# A helical minibinder against a CBS domain

An arginine sits on a helix of this target, a CBS domain-containing protein from Saprospirales, with greasy side chains on one side and a polar loop on the other. The starting design, a 73-residue minibinder, laid its first helix across that spot. Every structure and binding effect described here was computed, and none was measured.

Target: MKTKLPVSGIMTRRMASVQPEDNLECVRQIFERHGFHHIPVVRSGKLSGIVSYTDYLRIIHEYFSNLESKPASEKLLQTLTVEDMMTENPVCLKPEDTVETALRVFRENQFHALPVTDVQGKLLGILTTYDVMKVFEDTMAPEHSYSE

Starting binder: SFKPKIKTIEDLHTAFILALEAMLRGDIEGAREIYKQIANNKNLSEEEIKEFFDQFGITLEQFERLAERFLNQ

The predicted pose of the binder on its target:
Amino acid sequence: MKTKLPVSGIMTRRMASVQPEDNLECVRQIFERHGFHHIPVVRSGKLSGIVSYTDYLRIIHEYFSNLESKPASEKLLQTLTVEDMMTENPVCLKPEDTVETALRVFRENQFHALPVTDVQGKLLGILTTYDVMKVFEDTMAPEHSYSE
Amino acid sequence: SFKPKIKTIEDLHTAFILALEAMLRGDIEGAREIYKQIANNKNLSEEEIKEFFDQFGITLEQFERLAERFLNQ
């Protein structure tokens, strides 16, 4: 049906990004302000890594369970860098890869998001499992006119 | 037909992707069966399952109805 759809046709193009040298306070603000579940890490336009909300929460839980004050946890967020926690050299898709290929990669690696890069390593977008689900939303009418 | 065992969040992720793969290839009945397995799962709490799907802003029933509509087009 839509097995040949390229990832570039459905990927998220507008996204916040961080640099490896940014502190985790920057990461927290992006997750809290925008509701993203993944943040690409970019240096000079090229992808360096990815930060997932799940990995961020795991790190925060580990450090905050040993710090019992809010000022200490806020200081830690200003001290730790993105490079300290990011997934380095993430698996990436090419813009011409199919959604079918992307789903296989998601399943085989337990990924929820994959960066999409050109041959130069420039970040073009991020494909998420939510983006794939939105393909099927094209059939939804405003009043839920599906027959039963 | 395939019926994934869902004991962990990782199993839930795998099942969800398998359902999306089935929908992508037009196997709506296969996708529906997988979503029924997710909905009837007893190994994960309702809260864990709800949190997993909340990130997509859609209920399992809505996903099943979308799949049925895809078949009818």

A script chose the mutations, always in the binder, and each design was compared with the best so far, called the reference.

## Along the first helix

The first design was E21L/Q73K. Binder Glu21 had packed against target Leu103 and formed a salt bridge with Arg107, while Gln73 had no steady contact. The pair came out behind in the prediction. Leu21 still touched Leu103 but could not pair with the arginine, a likely cost even though binder Arg25 gained a salt bridge to target Glu100.

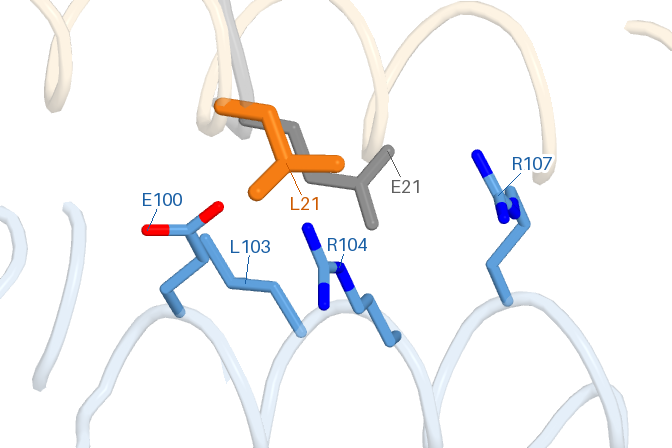
E21L near target Leu103 and Arg107, with the old side chain gray, the new one orange and target residues blue. Throughout, dashed lines are the polar contacts of just the one model drawn; a bond that most other predictions lack is treated as absent in the text.

E21D/L66S shortened that same glutamate and replaced a fourth-helix leucine resting on target Met140. By the model, binding became far less likely, and no reliable pose emerged. Aspartate may have fallen short of Arg107, or serine may have removed useful hydrophobic packing.

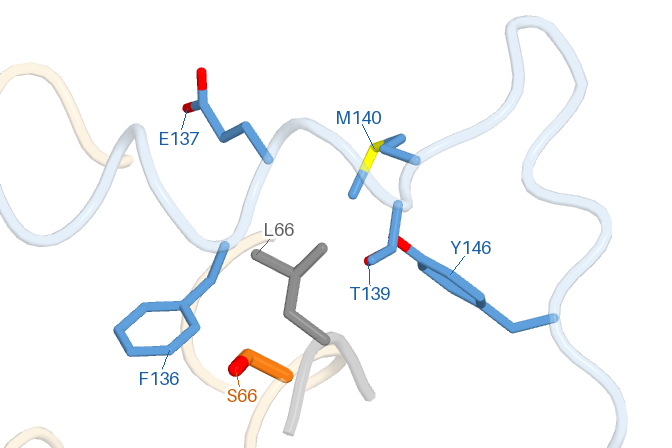
L66S laid onto the earlier design's pose, near target Phe136, Glu137 and Met140.

H13T replaced a histidine that touched target Gln110 and hydrogen-bonded to the backbone of Phe111. It fell behind in the prediction. Threonine touched target Gln110 and His112 but made no such bond, probably being too short.

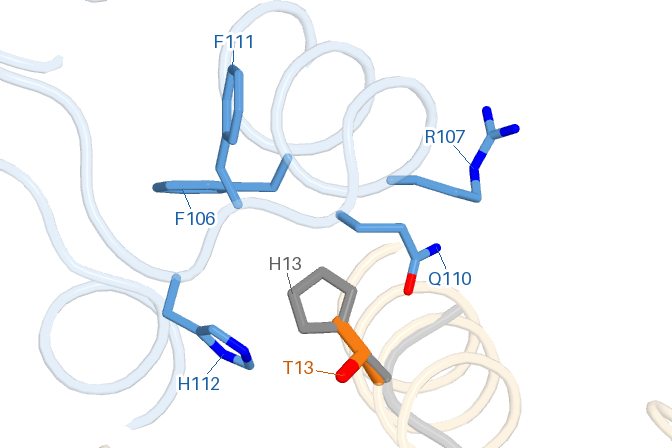
H13T beside target Gln110, Phe111 and His112.

In L24V/R69L, the old leucine had lain against target Lys2, Thr3, Val99 and Glu100, and the old arginine against Met140. The prediction stayed about level. Val24 traded Glu100 for Leu103 and Phe136 and made a backbone hydrogen bond with Lys2, while Leu69 kept Met140. Both sites seemed to have some latitude.

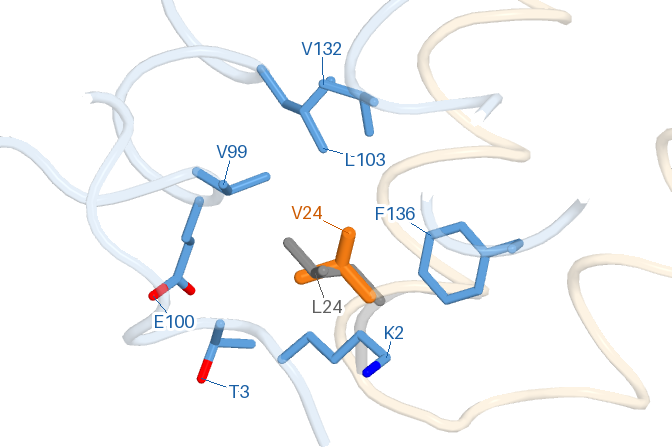
L24V among target Lys2, Thr3, Val99, Leu103 and Phe136.

Next came L20E/L66I. Binder Leu20 had nestled among target Leu103, Val132 and Met133, and Leu66 against Met140. This design was much less likely to bind, by the model. Glu20 hydrogen-bonded to the backbone of Met133, and Ile66 packed on that methionine. Stripping water from a charge in such greasy surroundings was the likelier problem.

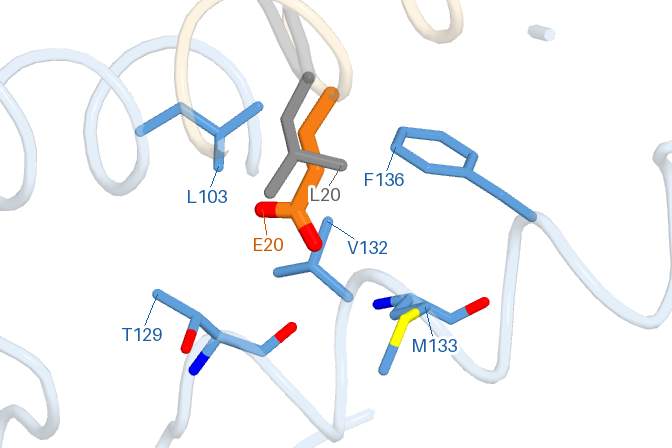
L20E among target Leu103, Val132, Met133 and Phe136.

E10K/A19S reversed a charge lying against target Gln110 and changed an alanine with no steady contact. It came out ahead in the prediction and became the reference. Lys10 still touched Gln110 and Ser19 stayed off the target, so the contacts did not explain the gain.

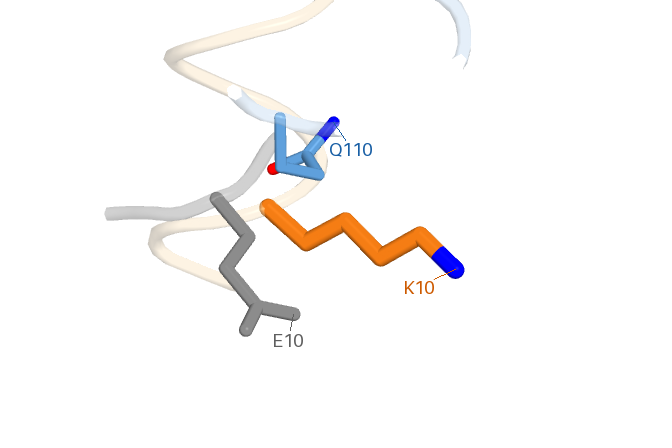
E10K next to target Gln110.

## The methionine patch and the polar loop

K3R/I58M/L66V followed. In the reference, binder Lys3 had no lasting contact, Ile58 touched target Tyr130 and Met133, and Leu66 touched Met133 and Glu137. The model rated this design more likely to bind, and all three mutations were carried forward. Each new residue had the same partners as before. A subtly better fit around Met133 was possible, but no single mutation could be credited.

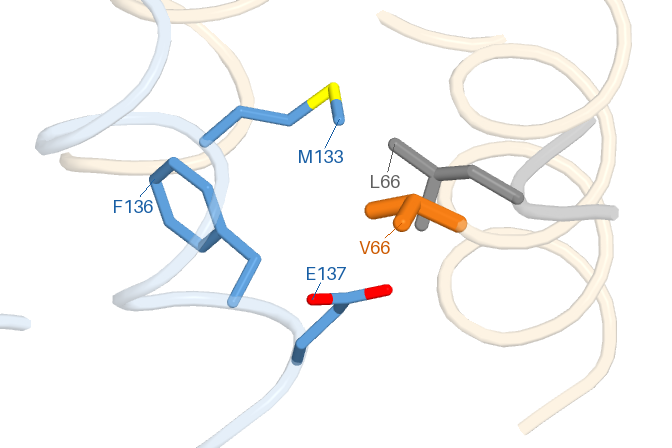
L66V beside target Met133, Phe136 and Glu137.

H13Q altered a histidine that now touched target Gln110 and His112 and hydrogen-bonded to Gln110 and the Phe111 backbone. The prediction put it far behind. Glutamine kept the packing and the backbone bond, though the Gln110 bond went, and binder Thr14 left Arg107. Since threonine also fared poorly, the flat ring itself may have suited this loop.

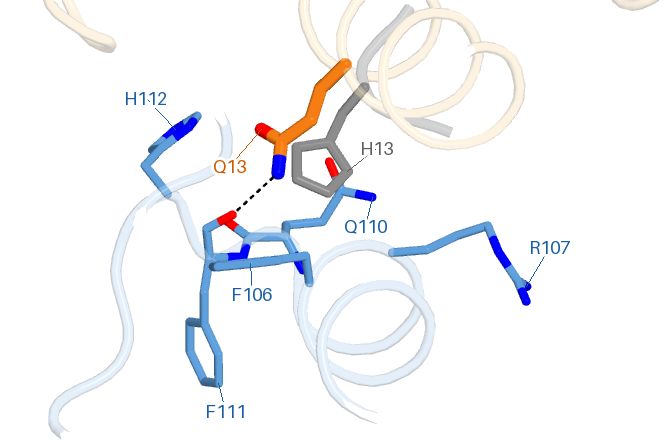
H13Q near target Arg107, Gln110, Phe111 and His112.

F56N swapped a third-helix phenylalanine, packed on target His112, for a small amide. The design moved ahead in the prediction and took over as the reference. Asn56 kept that contact and added hydrogen bonds to target His112 and Thr129, polar groups that a phenyl ring had probably served less well. Binder His13 meanwhile shifted its hydrogen bonding to the backbone of target Phe106.

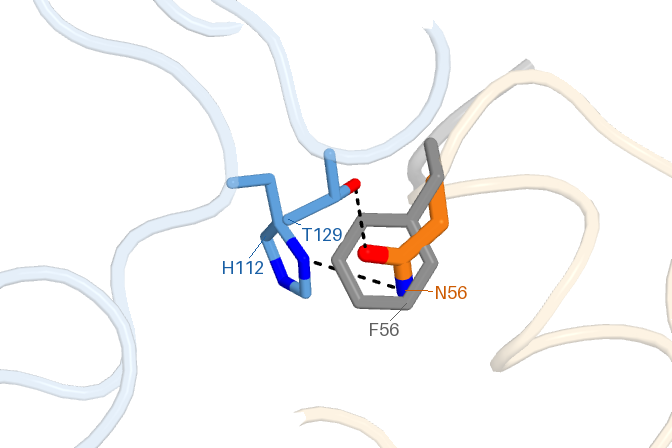
F56N beside target His112 and Thr129.

H13I/F16M changed that histidine, still resting on target Gln110, along with a phenylalanine against Thr129. By the model, the result was far less likely to bind. Met16 kept Thr129, and Ile13 touched Gln110 and His112 but could not bond to Phe106. The earlier histidine mutations made position 13 the main suspect.

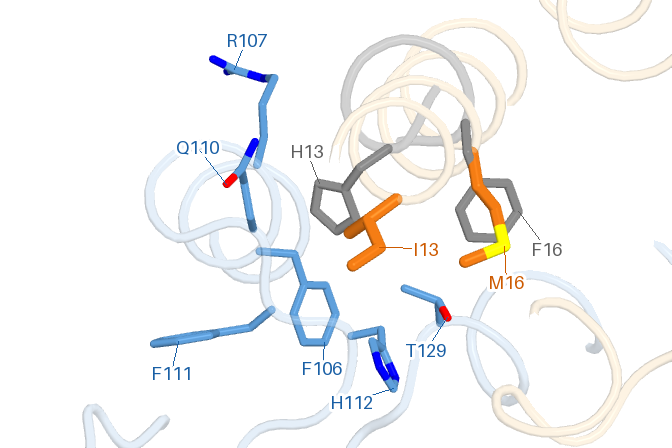
H13I and F16M near target Phe106, Gln110, His112 and Thr129.

## The hydrophobic center and its rim

In I17V/D54R/F70L, the old isoleucine had packed on target Leu103, Phe106 and Arg107. Binder Asp54 had made a backbone hydrogen bond to target His37, and Phe70 had only grazed Phe136. The design came out behind in the prediction. Val17 and Arg54 kept their partners and Leu70 reached Met140, so the contacts offered no clear cause, although valine may have filled its space less snugly.

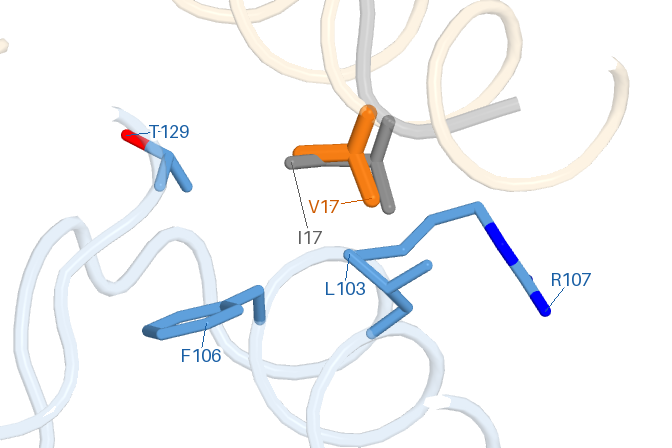
I17V among target Leu103, Phe106, Arg107 and Thr129.

K10R/E21K/Q62R changed the lysine on target Gln110, the glutamate paired with Arg107, and a glutamine that brushed Tyr130 and Met133. Binding was much less likely, by the model. Arg10 stayed on Gln110, and Arg62 gained a hydrogen bond to Tyr130 and a salt bridge to Glu137. Lys21, however, hardly touched the target, and placing a positive charge near Arg107 probably outweighed those additions.

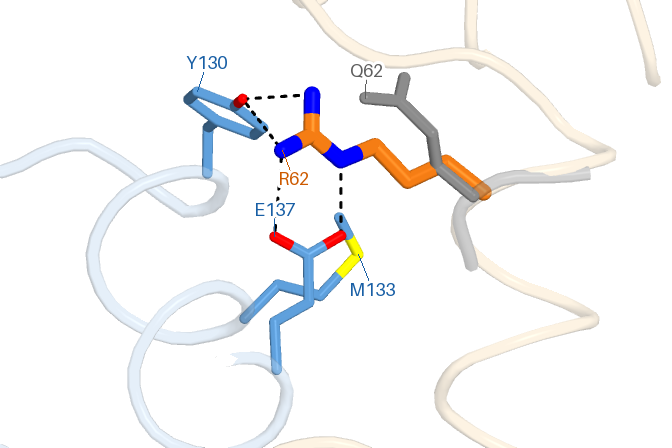
Q62R beside target Tyr130, Met133 and Glu137.

F16T/L18W/V66Y replaced residues lying on target Thr129, on Arg107, and on Met133, Phe136 and Glu137, respectively. It landed far behind in the prediction. Thr16 had no steady contact, Trp18 stayed on Arg107, and Tyr66 lost Phe136. The missing ring at 16 or the added bulk elsewhere could have been responsible.

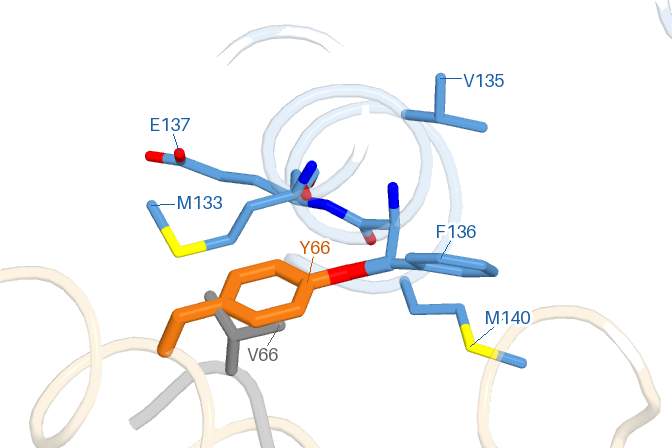
V66Y near target Met133, Phe136, Glu137 and Met140.

I17K put a lysine where isoleucine had met target Leu103, Phe106 and Arg107. The model found it far less likely to bind and could not place it with confidence. A positive charge presumably suited neither the hydrophobic side chains nor the neighboring arginine.

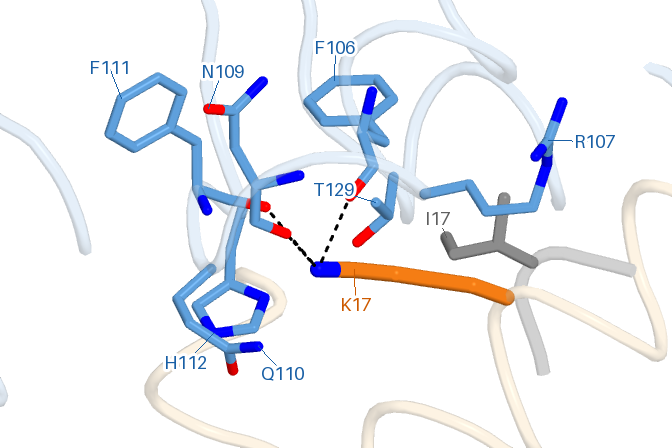
I17K near target Phe106, Arg107 and Thr129.

L20V trimmed the leucine seated among target Leu103, Val132 and Met133. This design trailed by a wide margin in the prediction. Valine kept Leu103 and Met133 and touched Phe136, but lost Val132. Together with the glutamate result, that suggested a site needing both leucine's reach and its hydrophobicity.

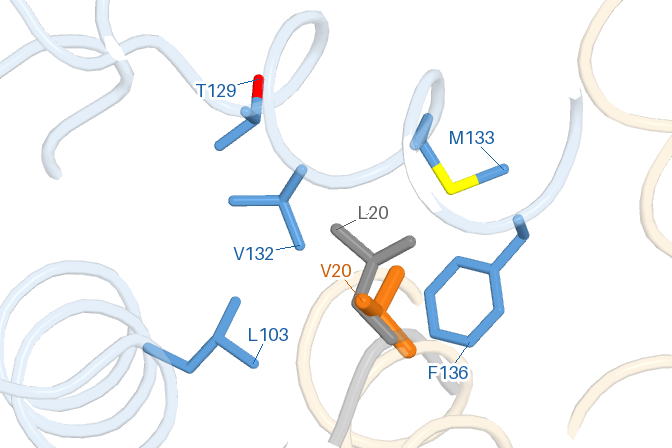
L20V among target Leu103, Val132, Met133 and Phe136.

## The edges of the interface

L24I/V66I changed the leucine against target Lys2, Thr3, Val99, Glu100 and Phe136, and the valine against Met133, Phe136 and Glu137. By the model, it was about as likely to bind as the reference. Both isoleucines kept the old contacts, and Ile24 added Leu103. Similar branched side chains appeared interchangeable here.

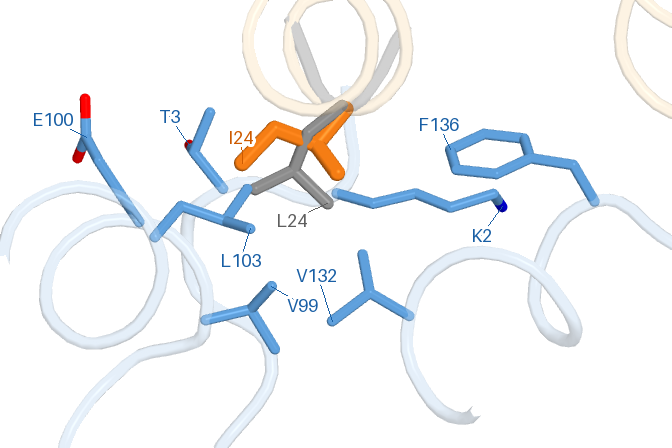
L24I among target Lys2, Thr3, Val99, Glu100, Leu103 and Phe136.

E21K/Q55E/G57P altered the partner of target Arg107, a glutamine skimming His37, Thr54 and His112, and a loop glycine skimming His37 and Tyr130. It came out far behind in the prediction, with no dependable pose. Charge repulsion at position 21 was again plausible, though proline may also have strained the binder's loop.

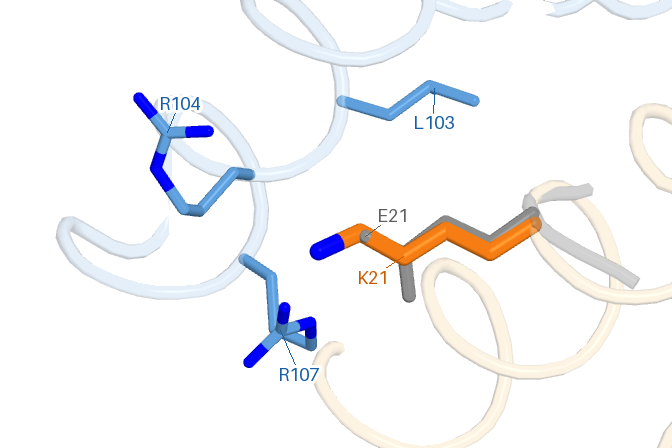
E21K laid onto the earlier design's pose, near target Leu103, Arg104 and Arg107.

## What this surface wants

The best design carried K3R/E10K/A19S/F56N/I58M/L66V. It finished far ahead of the start in the prediction, with a confidently modelled interface.

Final binder: SFRPKIKTIKDLHTAFILSLEAMLRGDIEGAREIYKQIANNKNLSEEEIKEFFDQNGMTLEQFERVAERFLNQ

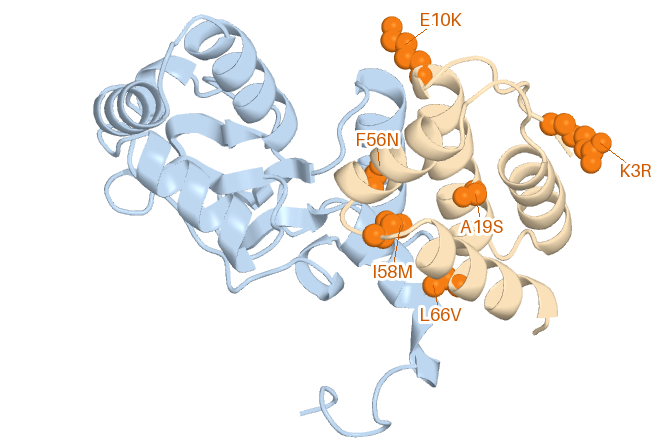
The final complex, with the target pale blue, the binder pale orange and side chains that differ from the start as orange spheres.

The predictions favored a first helix with a well-fitted hydrophobic center: binder Ile17 against target Leu103, Phe106 and Arg107, and Leu20 reaching Val132 and Met133. Around that center, they favored histidine at 13 by the target's polar loop and asparagine at 56, bonding to target His112 and Thr129. Glutamate at 21, facing Arg107, also looked important, although it was never changed alone.

Binder positions 24 and 66 accepted valine, leucine or isoleucine in the model, and the best design covered target Met133 with Met58, Phe63 and Val66. The predictions argued against a charge at 17 or 20, a shorter side chain at 20, replacing His13, and giving up the salt bridge to Arg107, even when new polar contacts appeared elsewhere.